Substitutions in an antibody Fv against an ArnR1-like winged helix-turn-helix protein

The target is an ArnR1-like winged helix-turn-helix domain-containing protein from a Nitrososphaerota archaeon.

Target sequence: MIRRSKLEVFMDIMKVVAEEREMRRTRIMYKANLAWKVLNEALDSMEKRGMLQSEETPSGVFVKLTPTGKEILDRFCEVESVFVERTDAAIQLMYPTTKMNALR

Starting Fv, numbered sequentially along each chain: VH: EVQLVESGGGLVQPGGSLRLSCAASGFTFSDYYMHWVRQATGKGLEWVSGINEKGKTFYPDSVKGRFTISRENAKNSLYLQMNSLRAGDTAVYYCARIVSYYKGMYYYIDVWGQGTTVTVSS VL: DIQMTQSPSTLSASVGDRVTITCRASQSVDGFLAWYQQKPGKAPKLLIYKADTLESGVPSRFSGSGSGTEFTLTISSLQPDDFATYYCKQGLSFGTFGQGTKVEIK

The predicted pose of the binder on its target:
């Protein structure tokens, strides 16, 4: 079984949280398909970095993106879309370790 | 042995005030969320206030503005100040120790006090 | 918030009977459900947390199962000490207990 990288986990969590104004931790766990321990470690790390914030209420603990987290997600999605839209460009971005050919 | 002992219950007129106390022993009080849960005679359990280990307080709408929970960690004590009491506040009030797992992923009550009775009657 | 509904409200049983109590949540609580026992004139006491984990000192005749929205508490062979009222509570928020199930002597 191939596990997601830490970066992939962070991005998946941010994409999931961005779907709603705020989201309960158990809903994030379900939608991002994460084990509980992995989710908590990621959320702690992301909160320390200022990407997410949590609020404890009588109805539960809810998570939302900070302005910084939203900006990071937007920039990541911009970079991600460049790679998906350009197969040749993906090869060129490997340029430091691989000679590039124009493929068409 | 972990113990929670409530006191301060009694008979009070509508509109009156009462202060409940809960003495904790046998554990590191400052590490735990603490709640008050009440039960009217012949009725179910109703959460009425909570306080986390950092002193943040929580209330349902039914008591917000009338009840104030507080804690004194140096005295291992939890309090509930109840103002503007109504007949509907008549109940046994339990002090409850809360386990908060993974920063509030889930909560459960693992220790209850014996309860103290509050009667609000003319 | 999450509403909890228990069934039955009252159950009559004899010593030795197998007893099953059901708790239903209005939305998924995953596996985060606790069961409490309350005897007349006494405070509640924790029996089971995380749906199926027995609290220390709870007899093995008690068991819990379920996830999502439907949960059961089972007493495999009812003892005199087990006549009490049982409450479920979801663990995602502070507020919502089930209304209780009273287990009485038949």
């Amino acid at each position: 079984m191939i596990r997601r990288s830490k970066l992939e986990v962070f991005m998946d969590i941010m994409k999931v949280v961005a779907e709603e104004r705020e989201m309960r931790r158990t809903r994030i766990m379900y939608k991002a398909n994460l084990a509980w321990k992995v989710l908590n470690e990621a959320l702690d790390s992301m909160e320390k970095r200022g990407m997410l914030q949590s609020e404890e209420t009588p109805s539960g603990v809810f998570v939302k993106l900070t302005p910084t987290g939203k900006e990071i997600l937007d920039r990541f999605c911009e970079v991600e879309s460049v790679f998906v839209e350009r197969t040749d460009a993906a090869i060129q971005l490997m340029y430091p370790t691989t000679k590039m050919n124009a493929l068409r | 042995e972990v113990q929670l002992v409530e006191s301060g219950g009694g008979l009070v007129q509508p509109g009156g005030s009462l202060r409940l106390s809960c003495a904790a022993s046998g554990f590191t009080f400052s590490d735990y969320y603490m709640h008050w849960v009440r039960q009217a005679t012949g009725k179910g359990l109703e959460w009425v206030s909570g306080i986390n280990e950092k002193g943040k307080t929580f209330y349902p709408d039914s008591v917000k503005g009338r009840f104030t929970i507080s804690r004194e960690n140096a005295k291992n004590s939890l309090y509930l100040q109840m103002n503007s009491l109504r007949a509907g506040d008549t109940a046994v009030y339990y002090c409850a120790r809360i386990v908060s797992y993974y920063k509030g992923m889930y909560y459960y009550i693992d220790v209850w006090g014996q309860g103290t009775t509050v009667t609000v009657s003319s | 918030d999450i509403q909890m509904t228990q069934s039955p409200s009252t159950l009559s049983a004899s010593v030795g009977d197998r007893v099953t109590i059901t708790c239903r949540a209005s939305q998924s609580v995953d596996g985060f459900l606790a069961w409490y026992q309350q005897k007349p004139g006494k405070a509640p006491k924790l029996l089971i947390y995380k749906a199926d984990t027995l609290e220390s000192g709870v007899p093995s005749r008690f068991s819990g199962s379920g996830s999502g929205t439907e949960f059961t508490l089972t007493i495999s062979s009812l003892q005199p000490d087990d006549f009490a009222t049982y409450y479920c509570k979801q663990g995602l928020s502070f507020g919502t207990f089930g209304q209780g199930t009273k287990v009485e002597i038949k």

All structures and changes in binding described here are computed predictions, not laboratory measurements.

1. What does VH Y106F + VL D30Y do to the starting design? VH Y106 has no steady target contact, and VL D30 only grazes target T26 and M29. The predicted effect is positive, and this mutant becomes the reference. VL Y30 packs against target T26 and Y30, VH M105 gains a backbone hydrogen bond to target T26, and VH F106 stays out of contact. A ring probably covers this helical surface better than a short carboxylate, though neither substitution is tested alone.

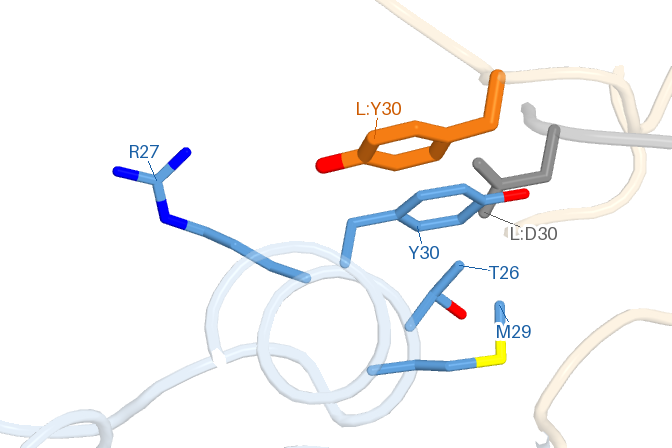
VL D30Y beside target T26, R27, M29 and Y30, with the old side chain gray, the new one orange and target residues blue. In every panel, a dashed line is a polar contact in that particular model; the description keeps to bonds found in a majority of the models.

2. How does VH F58Y + VL Y30D + VL F94W compare? VH F58 lies against target E56, T57 and P58, and VL Y30 against target T26 and Y30. VL F94 packs on target P58 and shares a backbone hydrogen bond with it. The mutant scores far below the reference. VL W94 spreads across target E56 to P58, but VH Y58 keeps only P58, and VL D30 merely brushes target M29. VH K56 and M105 each lose a hydrogen bond. Removing the VL Y30 ring is a likely cost, and the two enlarged aromatics may compete for one surface.

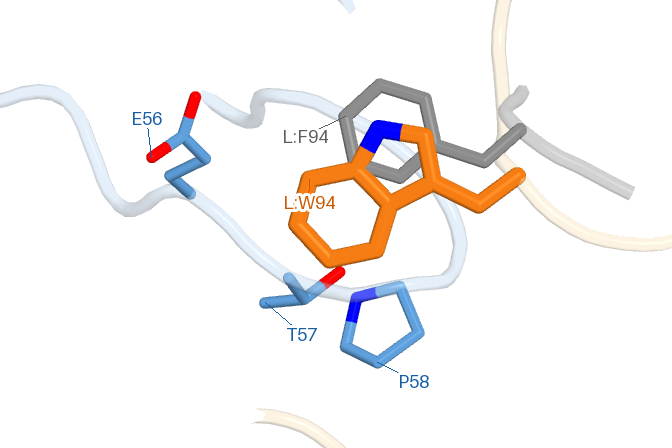
VL F94W with target E56, T57 and P58.

3. Neither VL G31 nor VL D52 touches the target steadily, so what follows from VL G31E + VL D52S? The pair is predicted to be beneficial and is carried forward. VL E31 hydrogen-bonds to target Y30, while VL S52 remains out of contact. A carboxylate is a good acceptor for a tyrosine hydroxyl, making E31 the more plausible contributor.

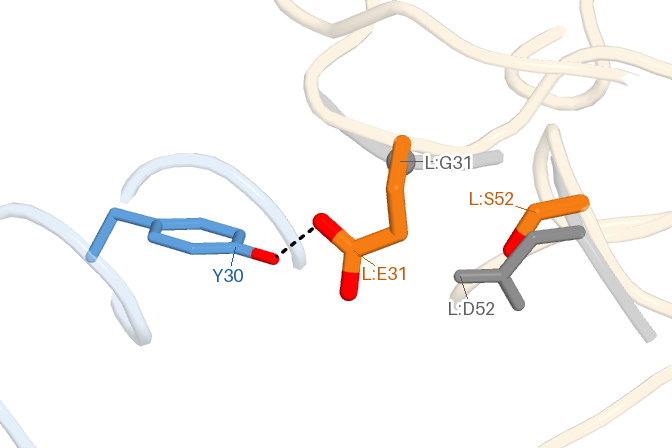
VL G31E and VL D52S with target Y30.

4. What about VH G104S + VL F94L? VH G104 grazes target V61, and VL F94 holds target P58 through both ring and backbone. The mutant is expected to reduce affinity and is set aside. VL L94 keeps both kinds of contact, and VH S104 only skims target E56 and V61, so the contacts offer little explanation. Proline may prefer an aromatic partner, or the VH loop may need glycine's flexibility.

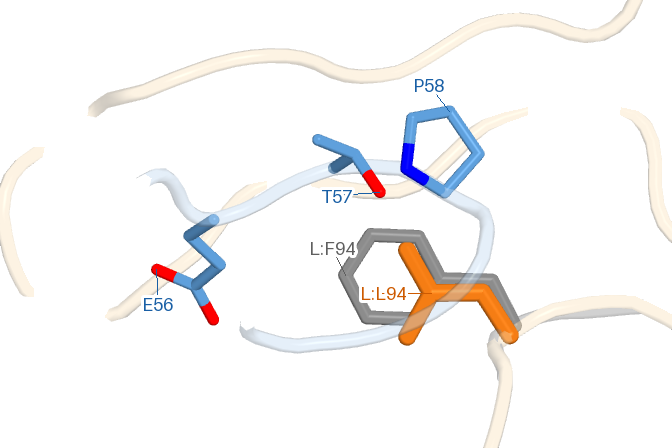
VL F94L with target E56, T57 and P58.

5. VH Y102 rests against target W36, and VH Y107 hydrogen-bonds to target E56. How does VH Y102D + VH Y107F fare? It is predicted to destabilize the complex greatly. VH D102 still meets W36, but F107, lacking a hydroxyl, loses the bond to E56. VH K103 and M105 also give up some packing. Both the missing donor and a charge placed against tryptophan could be responsible.

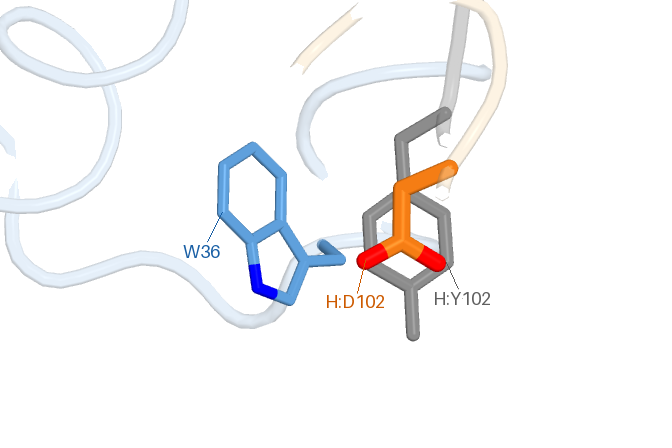
VH Y102D with target W36.

6. What is the effect of VH K103G + VL L92V? VH K103 forms a salt bridge with target D44, and packs against target R25 with a backbone hydrogen bond to it. VL L92 packs against target R24 and T26, with a backbone hydrogen bond to R24. The predicted effect is negative, and the reference stands. Both smaller residues make only glancing contacts, and VH M105 loses its bond to target T26 and its packing on W36. Valine may be too short here, but the pair does not separate that from the loss of lysine.

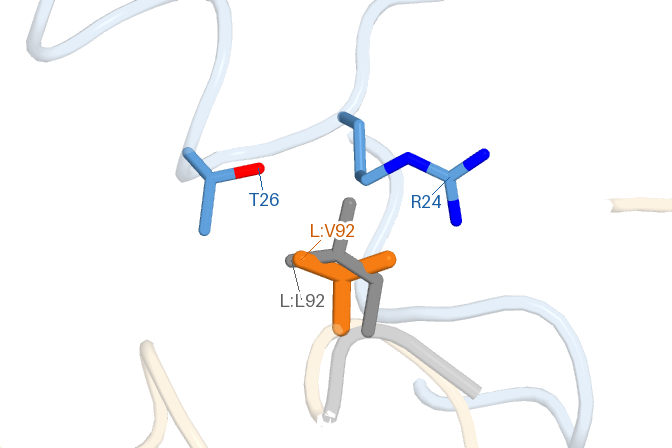
VL L92V with target R24 and T26.

7. What happens with VH Y101K + VH K103G + VL F32L? VH Y101 has no steady contact, VH K103 engages target R25 and D44, and VL F32 packs against target T26. This mutant scores above the reference and replaces it. VH G103 keeps the backbone bond to R25, VH K101 makes no steady contact, and VL L32 touches only lightly. VH Y102 gains a backbone bond to target N40, and both it and VL E31 now pack against target L103, although VL L92 loses its bond to target R24. Glycine may let the loop settle differently, since the N40 bond also appears in mutant 6. The salt bridge seems dispensable, which casts suspicion on VL L92V in that mutant.

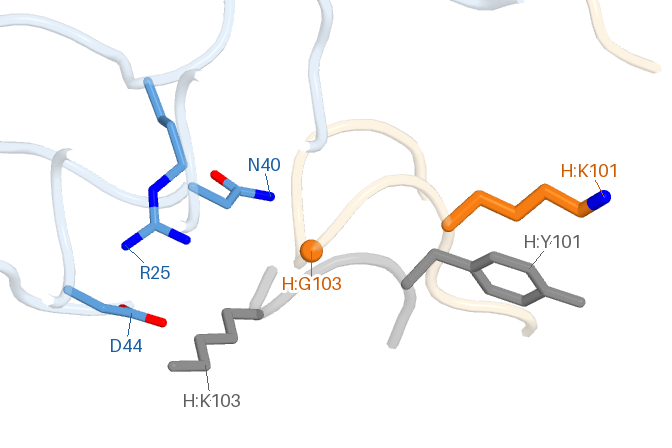
VH K103G and VH Y101K with target R25, N40 and D44.

8. Does VH I98V + VH V99I matter, given that neither original residue contacts the target steadily? The pair is predicted to be neutral, so the reference is retained. Both positions stay out of contact, and VH M105 adds packing against target L39. Exchanging similar branched side chains away from the target probably disturbs little.

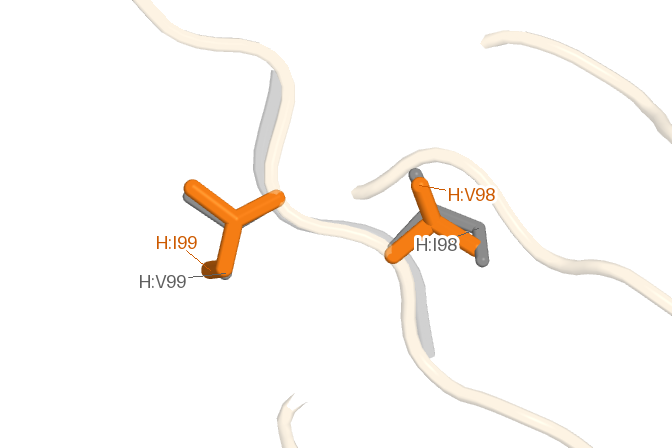
VH I98V and VH V99I, with no target residue near enough to draw.

9. And VH V99I + VL E55Q, where both original residues likewise lack steady contacts? This pair is predicted to be strongly deleterious. Neither new residue engages the target, yet VH Y102 loses target W36, N40 and L103, while VL E31 and L92 gain contacts. Since V99I is tolerated in mutant 8, suspicion falls on VL E55Q, or on V99I without I98V. Any effect would be indirect, perhaps through the shape of CDR-H3.

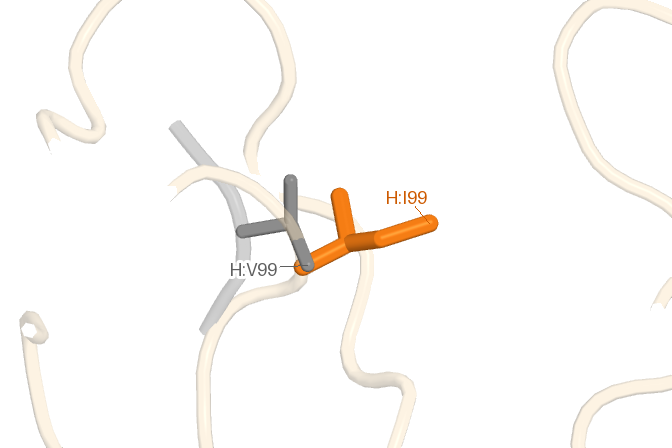
VH V99I, with the old binder laid onto the new pose and no target residue near enough to draw.

10. VL Y30 covers target T26 and Y30, and VL L92 lies against target R24 and T26. What does VL Y30S + VL L92N bring? The mutant is expected to reduce affinity sharply. VL N92 keeps the packing and adds a hydrogen bond to T26, but VL S30 only brushes target M29. VH Y102 loses its bond to target N40, and VL E31 leaves target L103. The new polar contact apparently cannot make up for the missing ring.

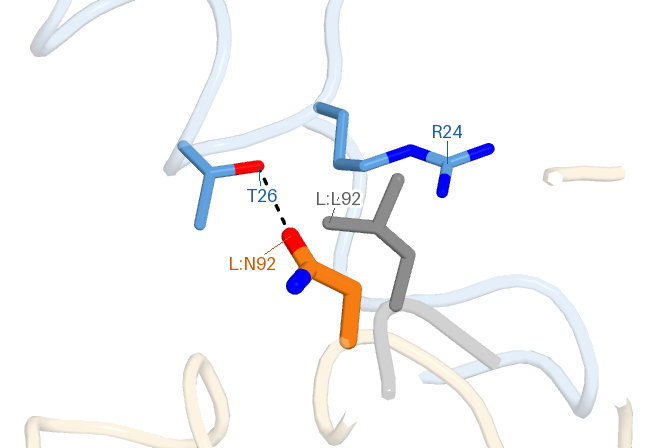
VL L92N with target R24 and T26.

11. How does VH Y102N + VL Y30F perform? VH Y102 packs against target W36 and L103 and bonds to N40 through its backbone, while VL Y30 covers target T26 and Y30. The predicted effect is strongly negative. VH N102 has no steady contact, and VH M105 comes off target R25 and T26. VL F30 still packs, now against target R27 and Y30. Losing the VH ring is the likelier cause, though the VL hydroxyl may matter too.

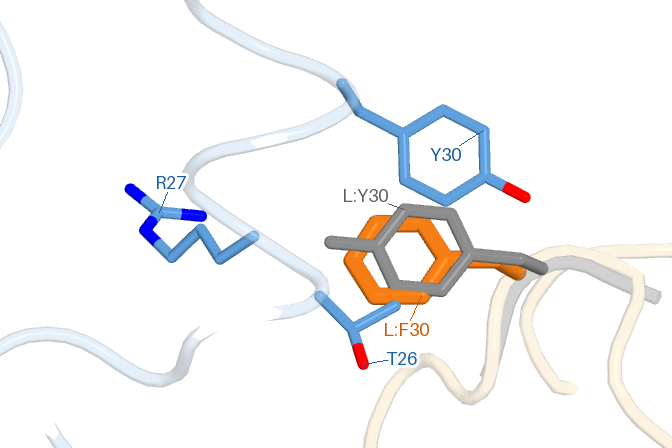
VL Y30F with target T26, R27 and Y30.

12. What is the outcome of VH G103N + VL Y30D? VH G103 makes a backbone bond to target R25, and VL Y30 packs against target T26 and Y30. The mutant scores well below the reference. VH N103 preserves the bond, but neighboring Y102 loses target N40 and L103, and VL D30 hardly reaches target T26. As in mutant 2, aspartate seems a poor replacement for the ring, and asparagine may also shift the VH loop.

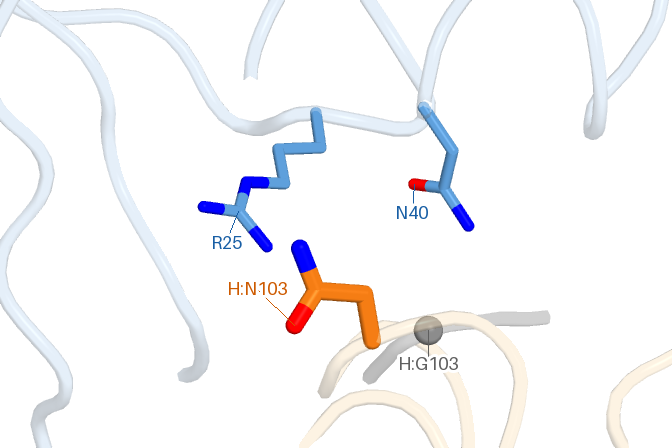
VH G103N with target R25 and N40.

13. Together, VH Y102 and G103 contact target W36, L103, N40 and R25. What results from VH Y102I + VH G103Y? The pair is predicted to destabilize the complex severely. Both new residues merely skim target W36, and both backbone hydrogen bonds disappear. An aromatic ring moved one position along apparently cannot do the same job.

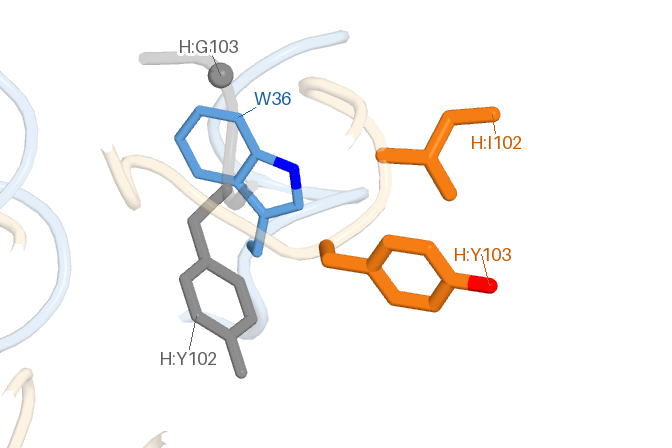
VH Y102I and VH G103Y with target W36, the old binder laid onto the new pose.

14. What of VH K56R + VH F58V + VL S93Y? VH K56 hydrogen-bonds to the backbone of target E56, VH F58 lies along target E56 to P58, and VL S93 packs against target S59. The mutant is predicted to be highly deleterious. Its placement is too uncertain for new contacts to be read. All three substitutions face one stretch of the target, where lost aromatic packing or added bulk could spoil the fit.

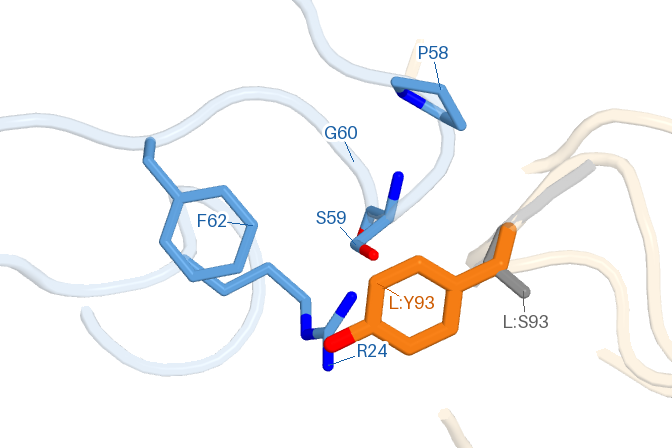
VL S93Y with target R24, P58, S59, G60 and F62, the mutant laid onto the earlier design's pose.

15. VH G103 bonds to target R25 through its backbone, and VH G104 grazes target V61. How does VH G103T + VH G104S compare? It scores far below the reference. VH T103 loses steady contact, S104 only brushes target W36, and Y102 lets go of target W36, N40 and L103. The glycines may permit a loop shape that positions Y102, which would also fit the setback with G104S in mutant 4.

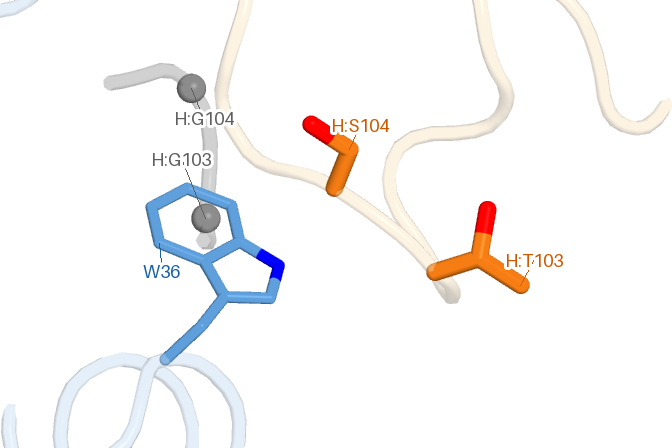
VH G103T and VH G104S with target W36, the old binder laid onto the new pose.

16. What does VH Y102Q + VL E31L do? VH Y102 engages target W36, N40 and L103, while VL E31 hydrogen-bonds to target Y30 and packs against L103. A large drop in affinity is expected. VH Q102 only grazes W36 and N40, and VL L31 has no steady contact. Glutamine lacks a broad ring face and leucine's side chain cannot accept a hydrogen bond, so either could contribute.

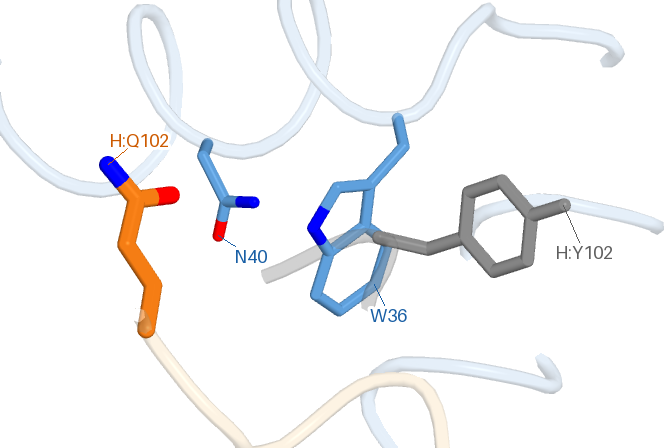
VH Y102Q with target W36 and N40, the old binder laid onto the new pose.

The best design overall is mutant 7, which has a confidently predicted interface and scores far above the start. It carries VH Y101K + K103G + Y106F and VL D30Y + G31E + F32L + D52S.

Final sequence: VH: EVQLVESGGGLVQPGGSLRLSCAASGFTFSDYYMHWVRQATGKGLEWVSGINEKGKTFYPDSVKGRFTISRENAKNSLYLQMNSLRAGDTAVYYCARIVSKYGGMFYYIDVWGQGTTVTVSS VL: DIQMTQSPSTLSASVGDRVTITCRASQSVYELLAWYQQKPGKAPKLLIYKASTLESGVPSRFSGSGSGTEFTLTISSLQPDDFATYYCKQGLSFGTFGQGTKVEIK

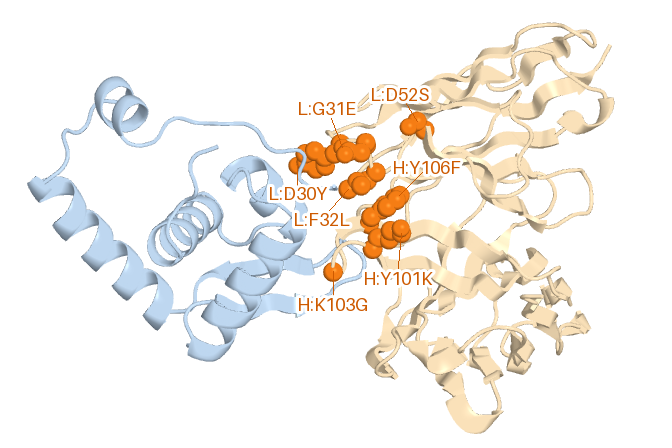
The final complex, with the target pale blue, the binder pale orange and side chains that differ from the start as orange spheres.

What does this target want from a binder? On its helices, the predictions favor aromatic cover: VL Y30 against target T26 and Y30, and VH Y102 against target W36 and nearby L103. They also favor an acceptor at VL 31 for target Y30, flexible glycines at VH 103 and 104, and nonpolar packing from VH M105 and VL L92 around target T26.

On the strand and loop from target E56 to S59, the favored design surrounds E56 with hydrogen-bond donors, VH Y33, N52, K56 and Y107. It sets the rings of VH W47, VH F58 and VL F94 against target P58, with a small VL S93 beside target S59.

The predictions disfavor small polar residues at VL 30, nonaromatic residues at VH 102, replacing the two glycines and, less directly, VL E55Q. Because the substitutions come in groups, these preferences are inferences, firmest at VL 30 and VH 102, where several mutants agree.